Q: How does an antibody grip a surface where acidic and basic side chains crowd around a few nonpolar ones? That is the problem posed by this site on a bacterial MoaD/ThiS family protein.

The target sequence is: MKIDVSLKGRFKDVFQVPDPLHVELRDGGNIRDLLNLLCEKNEPGTDIFYNRDMRLKPNVTVTRNGRFIIHLNWLDTSLSDGDNVAVFTLHCGG

The starting antibody Fv is: VH: QVQLVESGGGLVQPGGSLRLSCAASGFRLFIYSMSWVRQAPGKGLEWVSAIDDRGRSTYYADSVKGRFTISRDNSKNTLYLQMNSLRAEDTAVYYCARHSAAATSSHALKVWGQGTLVTVSS VL: QSALTQPASVSGSPGQSITISCTGTSSDIGGYDDVSWYQQHPGKAPKLMIYGVSNRPSGVSNRFSGSKSGNTASLTISGLQAGDEADYYCSSYDISTGTIVFGTGTKVEIK

Modelled complex:
Amino acid sequence: MKIDVSLKGRFKDVFQVPDPLHVELRDGGNIRDLLNLLCEKNEPGTDIFYNRDMRLKPNVTVTRNGRFIIHLNWLDTSLSDGDNVAVFTLHCGG
Amino acid sequence: QVQLVESGGGLVQPGGSLRLSCAASGFRLFIYSMSWVRQAPGKGLEWVSAIDDRGRSTYYADSVKGRFTISRDNSKNTLYLQMNSLRAEDTAVYYCARHSAAATSSHALKVWGQGTLVTVSS
Amino acid sequence: QSALTQPASVSGSPGQSITISCTGTSSDIGGYDDVSWYQQHPGKAPKLMIYGVSNRPSGVSNRFSGSKSGNTASLTISGLQAGDEADYYCSSYDISTGTIVFGTGTKVEIK
């Protein structure tokens, strides 16, 4: 299946890829699979997304079709052909 | 640099045991499925075992089921193969290999170690 | 579980093209598009040359190409060079057993 990925803010600067980035995933793939594929394409990207305890960093925010994955099934959120995934840093106040 | 290094091979008698280790460096193991593949001297490649990224699912070739146990310690960035009840036909170079994260080819083995020799002989 | 069938050897002259066949069943080669090819020089670890039937990893020459028809996958090496002399293995996922199967191996000789 084909997924359109938008790397926003900090991630746009670090990865320097097209927006959207067109990604091929297996049918039945999920957000975890997508993030790990991005990390394979850019090995230092693993430490950009994940902390030492192998959990997604709190400030890394992911949406599927405009909805935050924390309101879905987190990293196990399923993907479908043509889905749009955005990955960005969310900051509260300042 | 991305690297896998196997260790723990050696000479062992039939019926003996060995534990192989595979240390990963330059990347974090926890996002990848991993395999062990072996090659007897002068022979072809034989897939032995695989384990998913989280260690929840394990798979074995029929030739080693019940005798070998694959495991991983993601916090130590290390893969293991416990080999029990060893037989002469288990003599081989054992490679650890990292699966591709590519979703349509998740069983392709993209990164390989240089191998460790296990010799089972009386 | 049976190994995928490959010819024992294939030979060619520098600059020529050769093709290595890999034959399996409907449960492996024919059932799933997860075929890969590995190159192995003597005393070295295997190197992934093709994955997903026809995709090349970064850093692999476009002289290497893969295809599949039915239960047979093929690796083609064009513009043969001395450095291509090695053993080549195909591999596939076997959905019937849930395991990975390697081919019997093919020695490529440059004459």

A: It has to match shape and charge together. Every structure and binding effect described here is computed, and none is measured. HC and LC mark the antibody's heavy and light chains, numbered sequentially along each chain, and residues without either label belong to the target.

Q: What does the first step, HC R28H, do?

A: HC Arg28, in CDR-H1, rests against Thr46, forms a salt bridge with Asp47 and hydrogen-bonds to the backbone of Asn51 and Arg52. The substitution is predicted to be severely damaging. No reliable binding pose emerges, perhaps because histidine, shorter and mostly neutral, cannot reach the same partners.

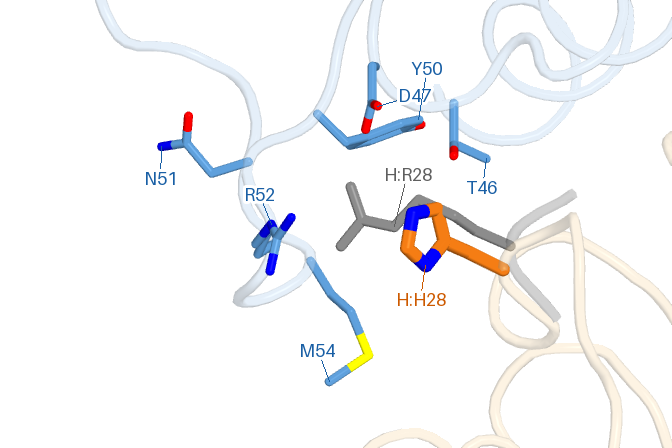
HC R28H near Thr46, Asp47, Asn51 and Arg52; in the close-ups, old side chains are gray, new ones orange and target residues blue. Throughout, dashed lines are the polar contacts of just the one model drawn; a bond that most other predictions lack is treated as absent in the text.

Q: And HC H99Q + HC T104D + LC I95S?

A: In CDR-H3, HC His99 grazes Glu40, and HC Thr104 grazes Glu24, Leu25 and Arg26. LC Ile95 has no lasting target contact. Predicted affinity rises, and all three enter the working design. HC Asp104 lies against Leu37 and pairs with Lys41, despite the like charge of Glu40 nearby, while the other two positions gain nothing. Elsewhere, HC Ala103 gains a backbone hydrogen bond with Arg26, and HC Arg98 loses its salt bridge to Glu40. The loop may sit better, but no single substitution can take the credit.

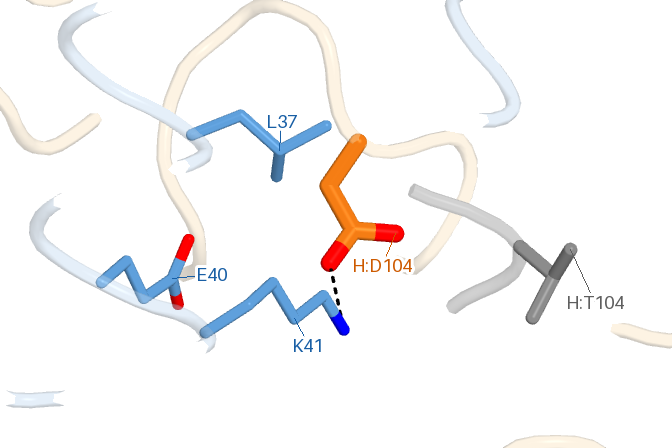
HC T104D with Leu37, Glu40 and Lys41, the old binder overlaid on the new pose.

Q: What about HC F30W?

A: HC Phe30, in CDR-H1, nestles against Thr46, Tyr50 and Met54. Predicted affinity falls sharply. Tryptophan touches the same three residues, but HC Arg28 loses its hydrogen bond to the Arg52 backbone, and HC Arg54 leaves Arg32 and Asp76 for Asp33. The larger ring probably nudges the neighbouring contacts out of place.

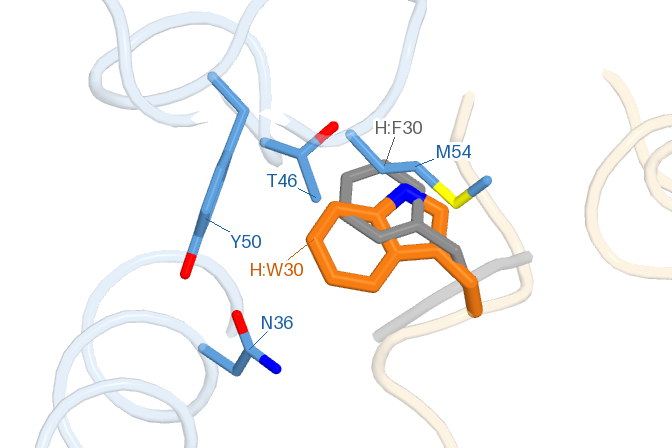
HC F30W with Asn36, Thr46, Tyr50 and Met54.

Q: How does HC S100G fare?

A: HC Ser100, in CDR-H3, only brushes Glu40. The substitution is predicted to be advantageous and joins the working design. Glycine brushes Glu40 just as lightly, so contacts do not explain the gain. Its backbone freedom may help the loop settle.

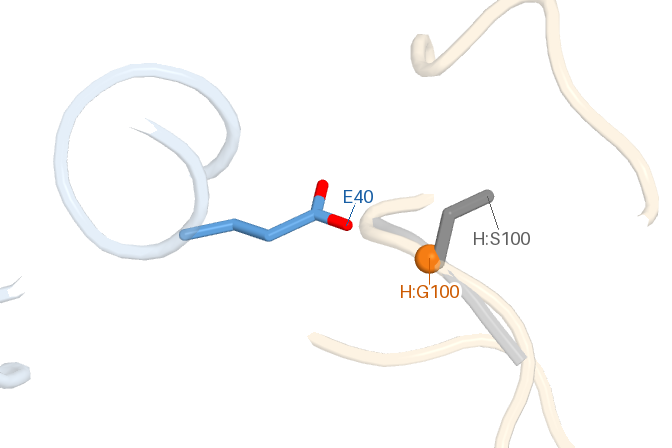
HC S100G beside Glu40.

Q: What happens with HC R54P + HC D104G + HC S105N?

A: HC Arg54, in CDR-H2, lies along Arg32 despite their shared charge and forms a salt bridge with Asp76. HC Asp104 touches Leu37 and Glu40, pairs with Lys41 and makes a backbone hydrogen bond to Arg26, which HC Ser105 skims. Together the substitutions are predicted to be heavily damaging. Proline has no steady contact, glycine only grazes Leu37, and asparagine leans on Arg26. Stripping away two side chains that engage the target is a plausible cause, though this step cannot divide the blame.

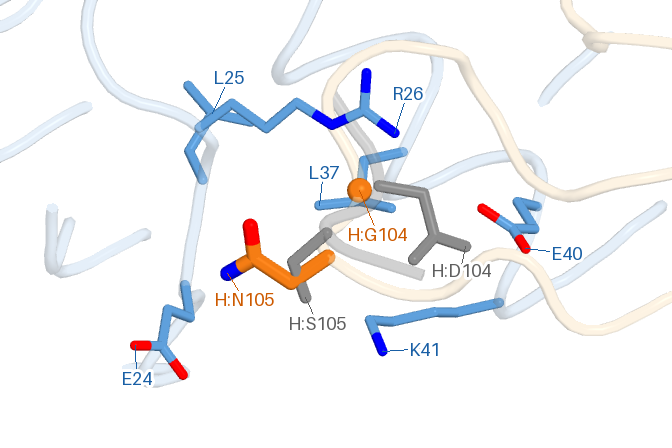
HC D104G + HC S105N with Glu24, Leu25, Arg26, Leu37, Glu40 and Lys41.

Q: And HC S106R?

A: HC Ser106, in CDR-H3, makes only glancing contact with Arg26. Predicted affinity falls. The new arginine presses against Arg26, bringing two positive charges together, and HC Ala102 and HC Ala103 lose their backbone hydrogen bonds to that residue. The added contact seems to cost the loop its alignment.

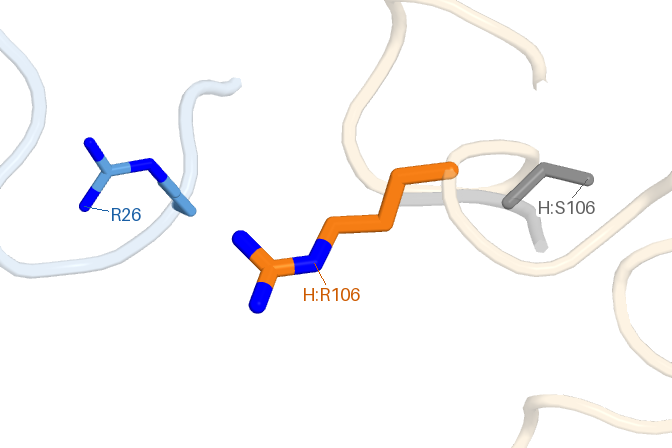
HC S106R beside Arg26.

Q: What does HC A101M do?

A: HC Ala101, in CDR-H3, sits against Asn36 and Glu40 on a target helix, and its backbone hydrogen-bonds to Glu40. A large drop in affinity is predicted. Methionine adds contact with Leu37, but that hydrogen bond disappears, as does the one from HC Asp53 to Asn36. HC Asp104 also loses Leu37 and Lys41. There is probably too little room for a long side chain.

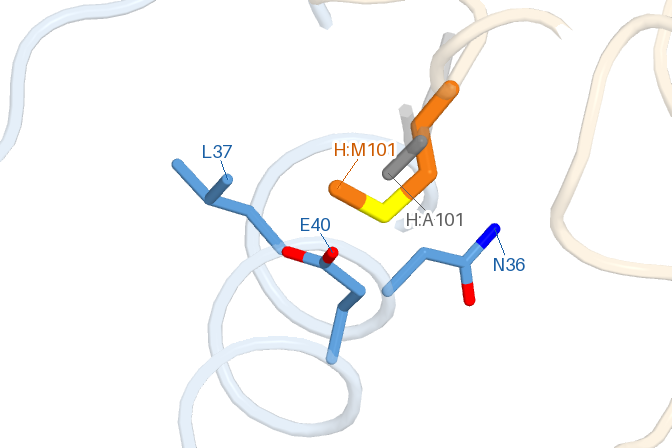
HC A101M with Asn36, Leu37 and Glu40.

Q: What about HC S105N alone?

A: HC Ser105 just skims Arg26. The substitution is predicted to be tolerated, with essentially no change, so the working design keeps serine. Asparagine hydrogen-bonds to the Arg26 backbone, which may only repay the cost of shedding water. This suggests that the earlier loss with HC R54P + HC D104G + HC S105N comes from one or both of the other substitutions.

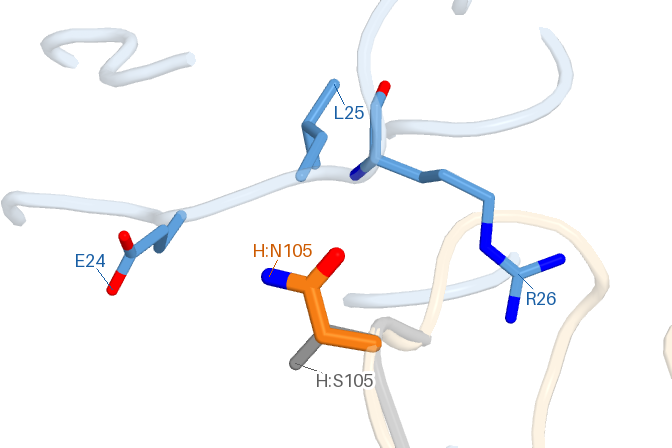
HC S105N with Glu24, Leu25 and Arg26.

Q: How does HC D53R fare?

A: HC Asp53, in CDR-H2, hydrogen-bonds to Asn36 while sitting near the like-charged Asp33. Predicted affinity falls steeply, and the variant has no trustworthy pose. Although a positive charge might seem to suit Asp33, arginine is much longer and could both crowd the site and repel Arg32.

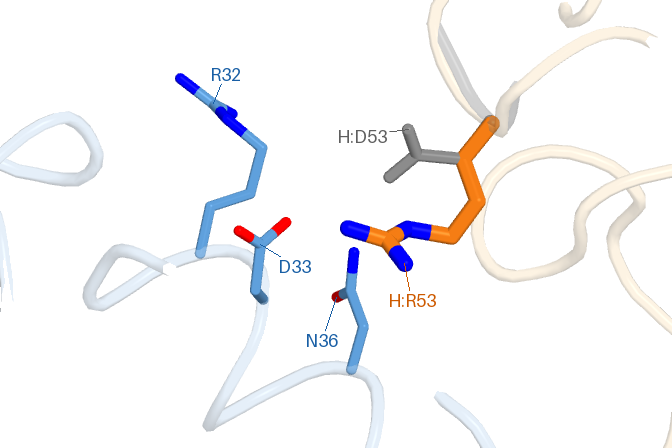
HC D53R with Arg32, Asp33 and Asn36, the variant overlaid on the earlier design's pose.

Q: And HC D53G?

A: This replaces the same aspartate, with its bond to Asn36 and its closeness to Asp33. It is predicted to be damaging, though less so than arginine. Glycine makes no lasting contact with the target. The hydrogen bond is apparently worth more than relief from the neighbouring negative charge.

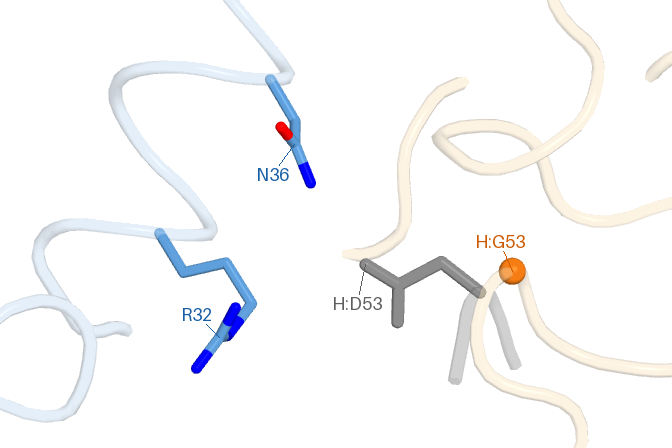
HC D53G with Arg32 and Asn36.

Q: What happens with HC A101R?

A: HC Ala101 is the small residue lying against Asn36 and Glu40. Arginine here is predicted to be strongly damaging. It forms a salt bridge with Asp33, touches Leu37 and keeps the backbone bond to Glu40, yet HC Asp104 loses its hold on Arg26 and Leu37. As with methionine, extra bulk seems to displace another part of the loop.

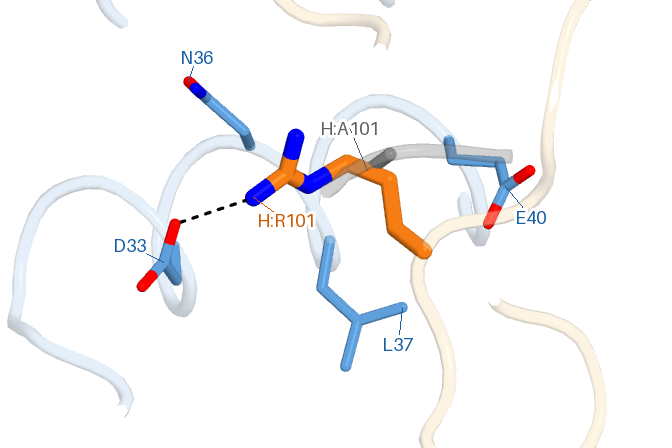
HC A101R with Asp33, Asn36, Leu37 and Glu40.

Q: What about HC F30L?

A: The ring of HC Phe30 lies against Thr46, Tyr50 and Met54. Modelled affinity falls a long way, and no dependable pose is found. Leucine is nonpolar too, but smaller and branched. Taken with tryptophan, this suggests that the patch needs a particular size and shape.

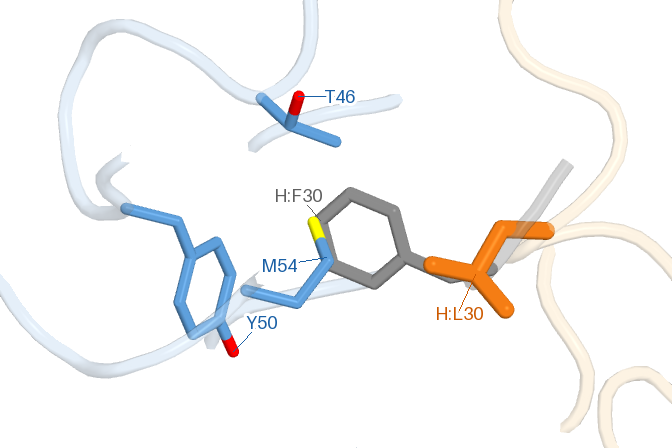
HC F30L with Thr46, Tyr50 and Met54.

Q: And HC F30L + HC A102D + HC S105M?

A: Besides HC Phe30 on that patch, this changes HC Ala102, whose backbone hydrogen-bonds to Arg26, and HC Ser105, which brushes Arg26. The combination is predicted to be severely damaging, again without a reliable pose. HC F30L does as much alone, so the other two fail to rescue it and their own effects remain unknown.

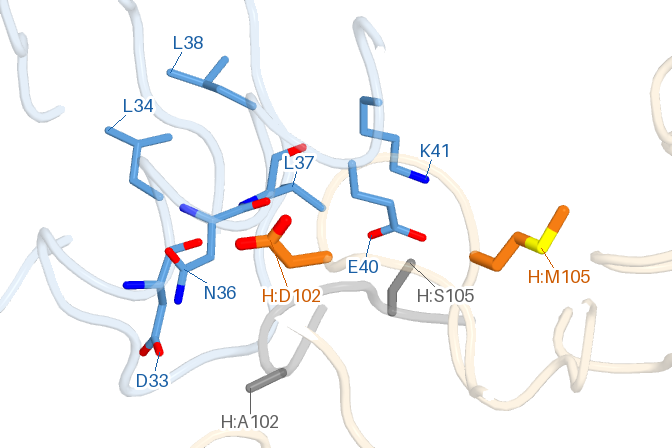
HC A102D + HC S105M with Asp33, Asn36, Leu37, Glu40 and Lys41, the variant overlaid on the earlier design's pose.

Q: What does HC S105I do?

A: HC Ser105 has only its faint contact with Arg26. Predicted affinity rises, and isoleucine enters the working design. It spreads across Glu24, Leu25 and Arg26, at the end of a target strand. Even charged residues have nonpolar stems, and covering this surface probably pays better than the hydrogen bond that asparagine offers.

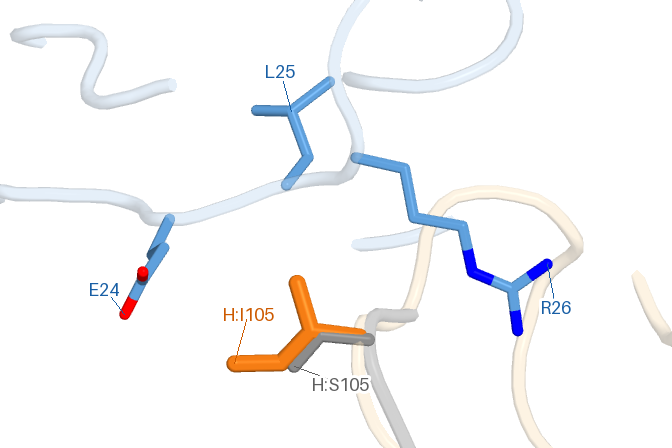
HC S105I with Glu24, Leu25 and Arg26.

Q: How does HC D104N fare?

A: HC Asp104 bonds to Arg26 through its backbone, rests on Leu37 and pairs with Lys41 while close to Glu40. Predicted affinity holds about level, so the substitution is tolerated but aspartate stays. Asparagine keeps the Arg26 and Leu37 contacts, and trades the salt bridge and the repulsion for a hydrogen bond to Glu40. HC Arg28 also picks up bonds to Thr46, Asp47 and Tyr50. A negative charge therefore seems dispensable here.

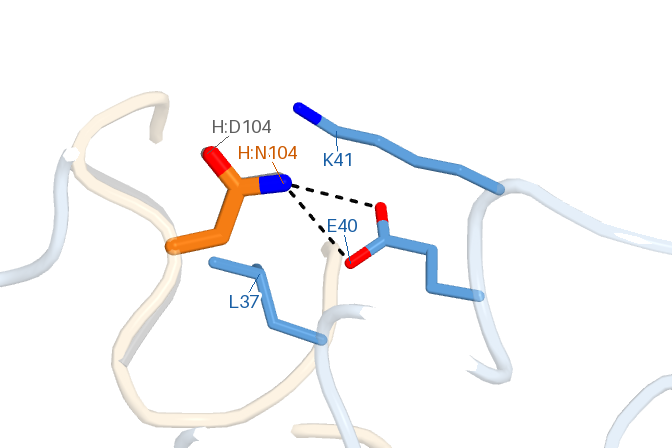
HC D104N with Leu37, Glu40 and Lys41.

Q: And HC F30E?

A: HC Phe30 still spans Thr46, Tyr50 and Met54. Glutamate is predicted to be very damaging. It keeps only Met54, while HC Asp53 loses Asn36 and HC Arg54 loses Arg32 and Asp76. A flexible, charged side chain is probably a poor substitute for a ring on this largely nonpolar patch.

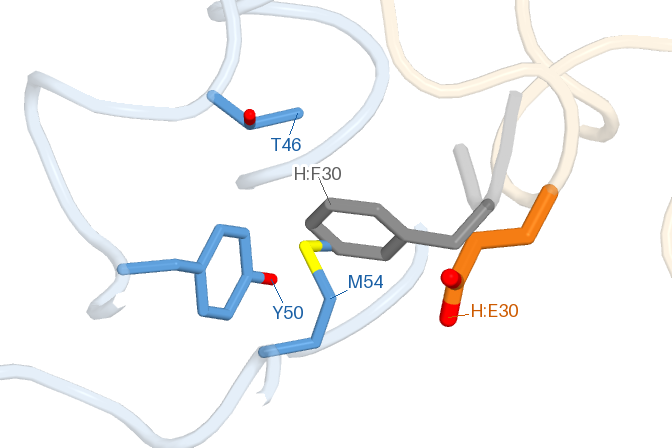
HC F30E with Thr46, Tyr50 and Met54.

Q: Which design comes out best overall?

A: The one carrying HC H99Q + HC S100G + HC T104D + HC S105I + LC I95S. Its predicted binding is far better than the starting antibody's, and its interface is modelled with confidence.

Its sequence is: VH: QVQLVESGGGLVQPGGSLRLSCAASGFRLFIYSMSWVRQAPGKGLEWVSAIDDRGRSTYYADSVKGRFTISRDNSKNTLYLQMNSLRAEDTAVYYCARQGAAADISHALKVWGQGTLVTVSS VL: QSALTQPASVSGSPGQSITISCTGTSSDIGGYDDVSWYQQHPGKAPKLMIYGVSNRPSGVSNRFSGSKSGNTASLTISGLQAGDEADYYCSSYDSSTGTIVFGTGTKVEIK

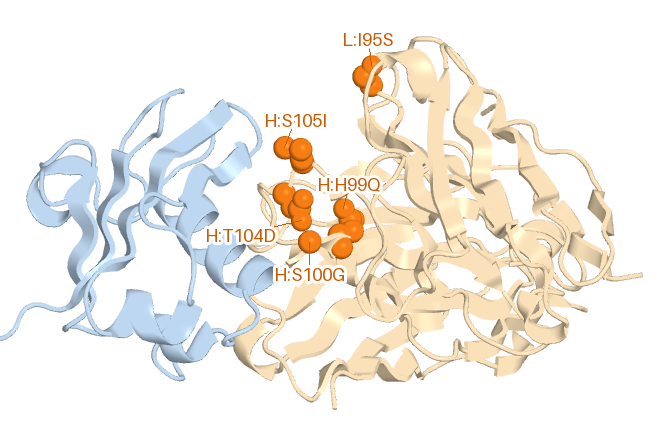
The final complex, with the target pale blue, the binder pale orange and side chains that differ from the start as orange spheres.

Q: What does this target want from a binder?

A: The predictions favor an interface carried by the heavy chain. In CDR-H1, they favor phenylalanine at HC 30 against Thr46, Tyr50 and Met54, and the long reach of arginine at HC 28. In CDR-H2, they favor HC Asp53 bonding to Asn36. HC Arg54 pairs with Asp76, though its value is never tested alone.

In CDR-H3, they favor small residues near the helix, glycine at HC 100 and alanine at HC 101, followed by a stretch of backbone that hydrogen-bonds to Arg26. HC 104 suits aspartate or asparagine beside Leu37, and HC 105 suits nonpolar isoleucine over Glu24, Leu25 and Arg26.

They argue against changing the ring at HC 30, adding bulk at HC 101, stripping or reversing the charge at HC 53 with glycine or arginine, and placing arginine at HC 106 beside Arg26. A new contact appears to help only when the surrounding ones survive it.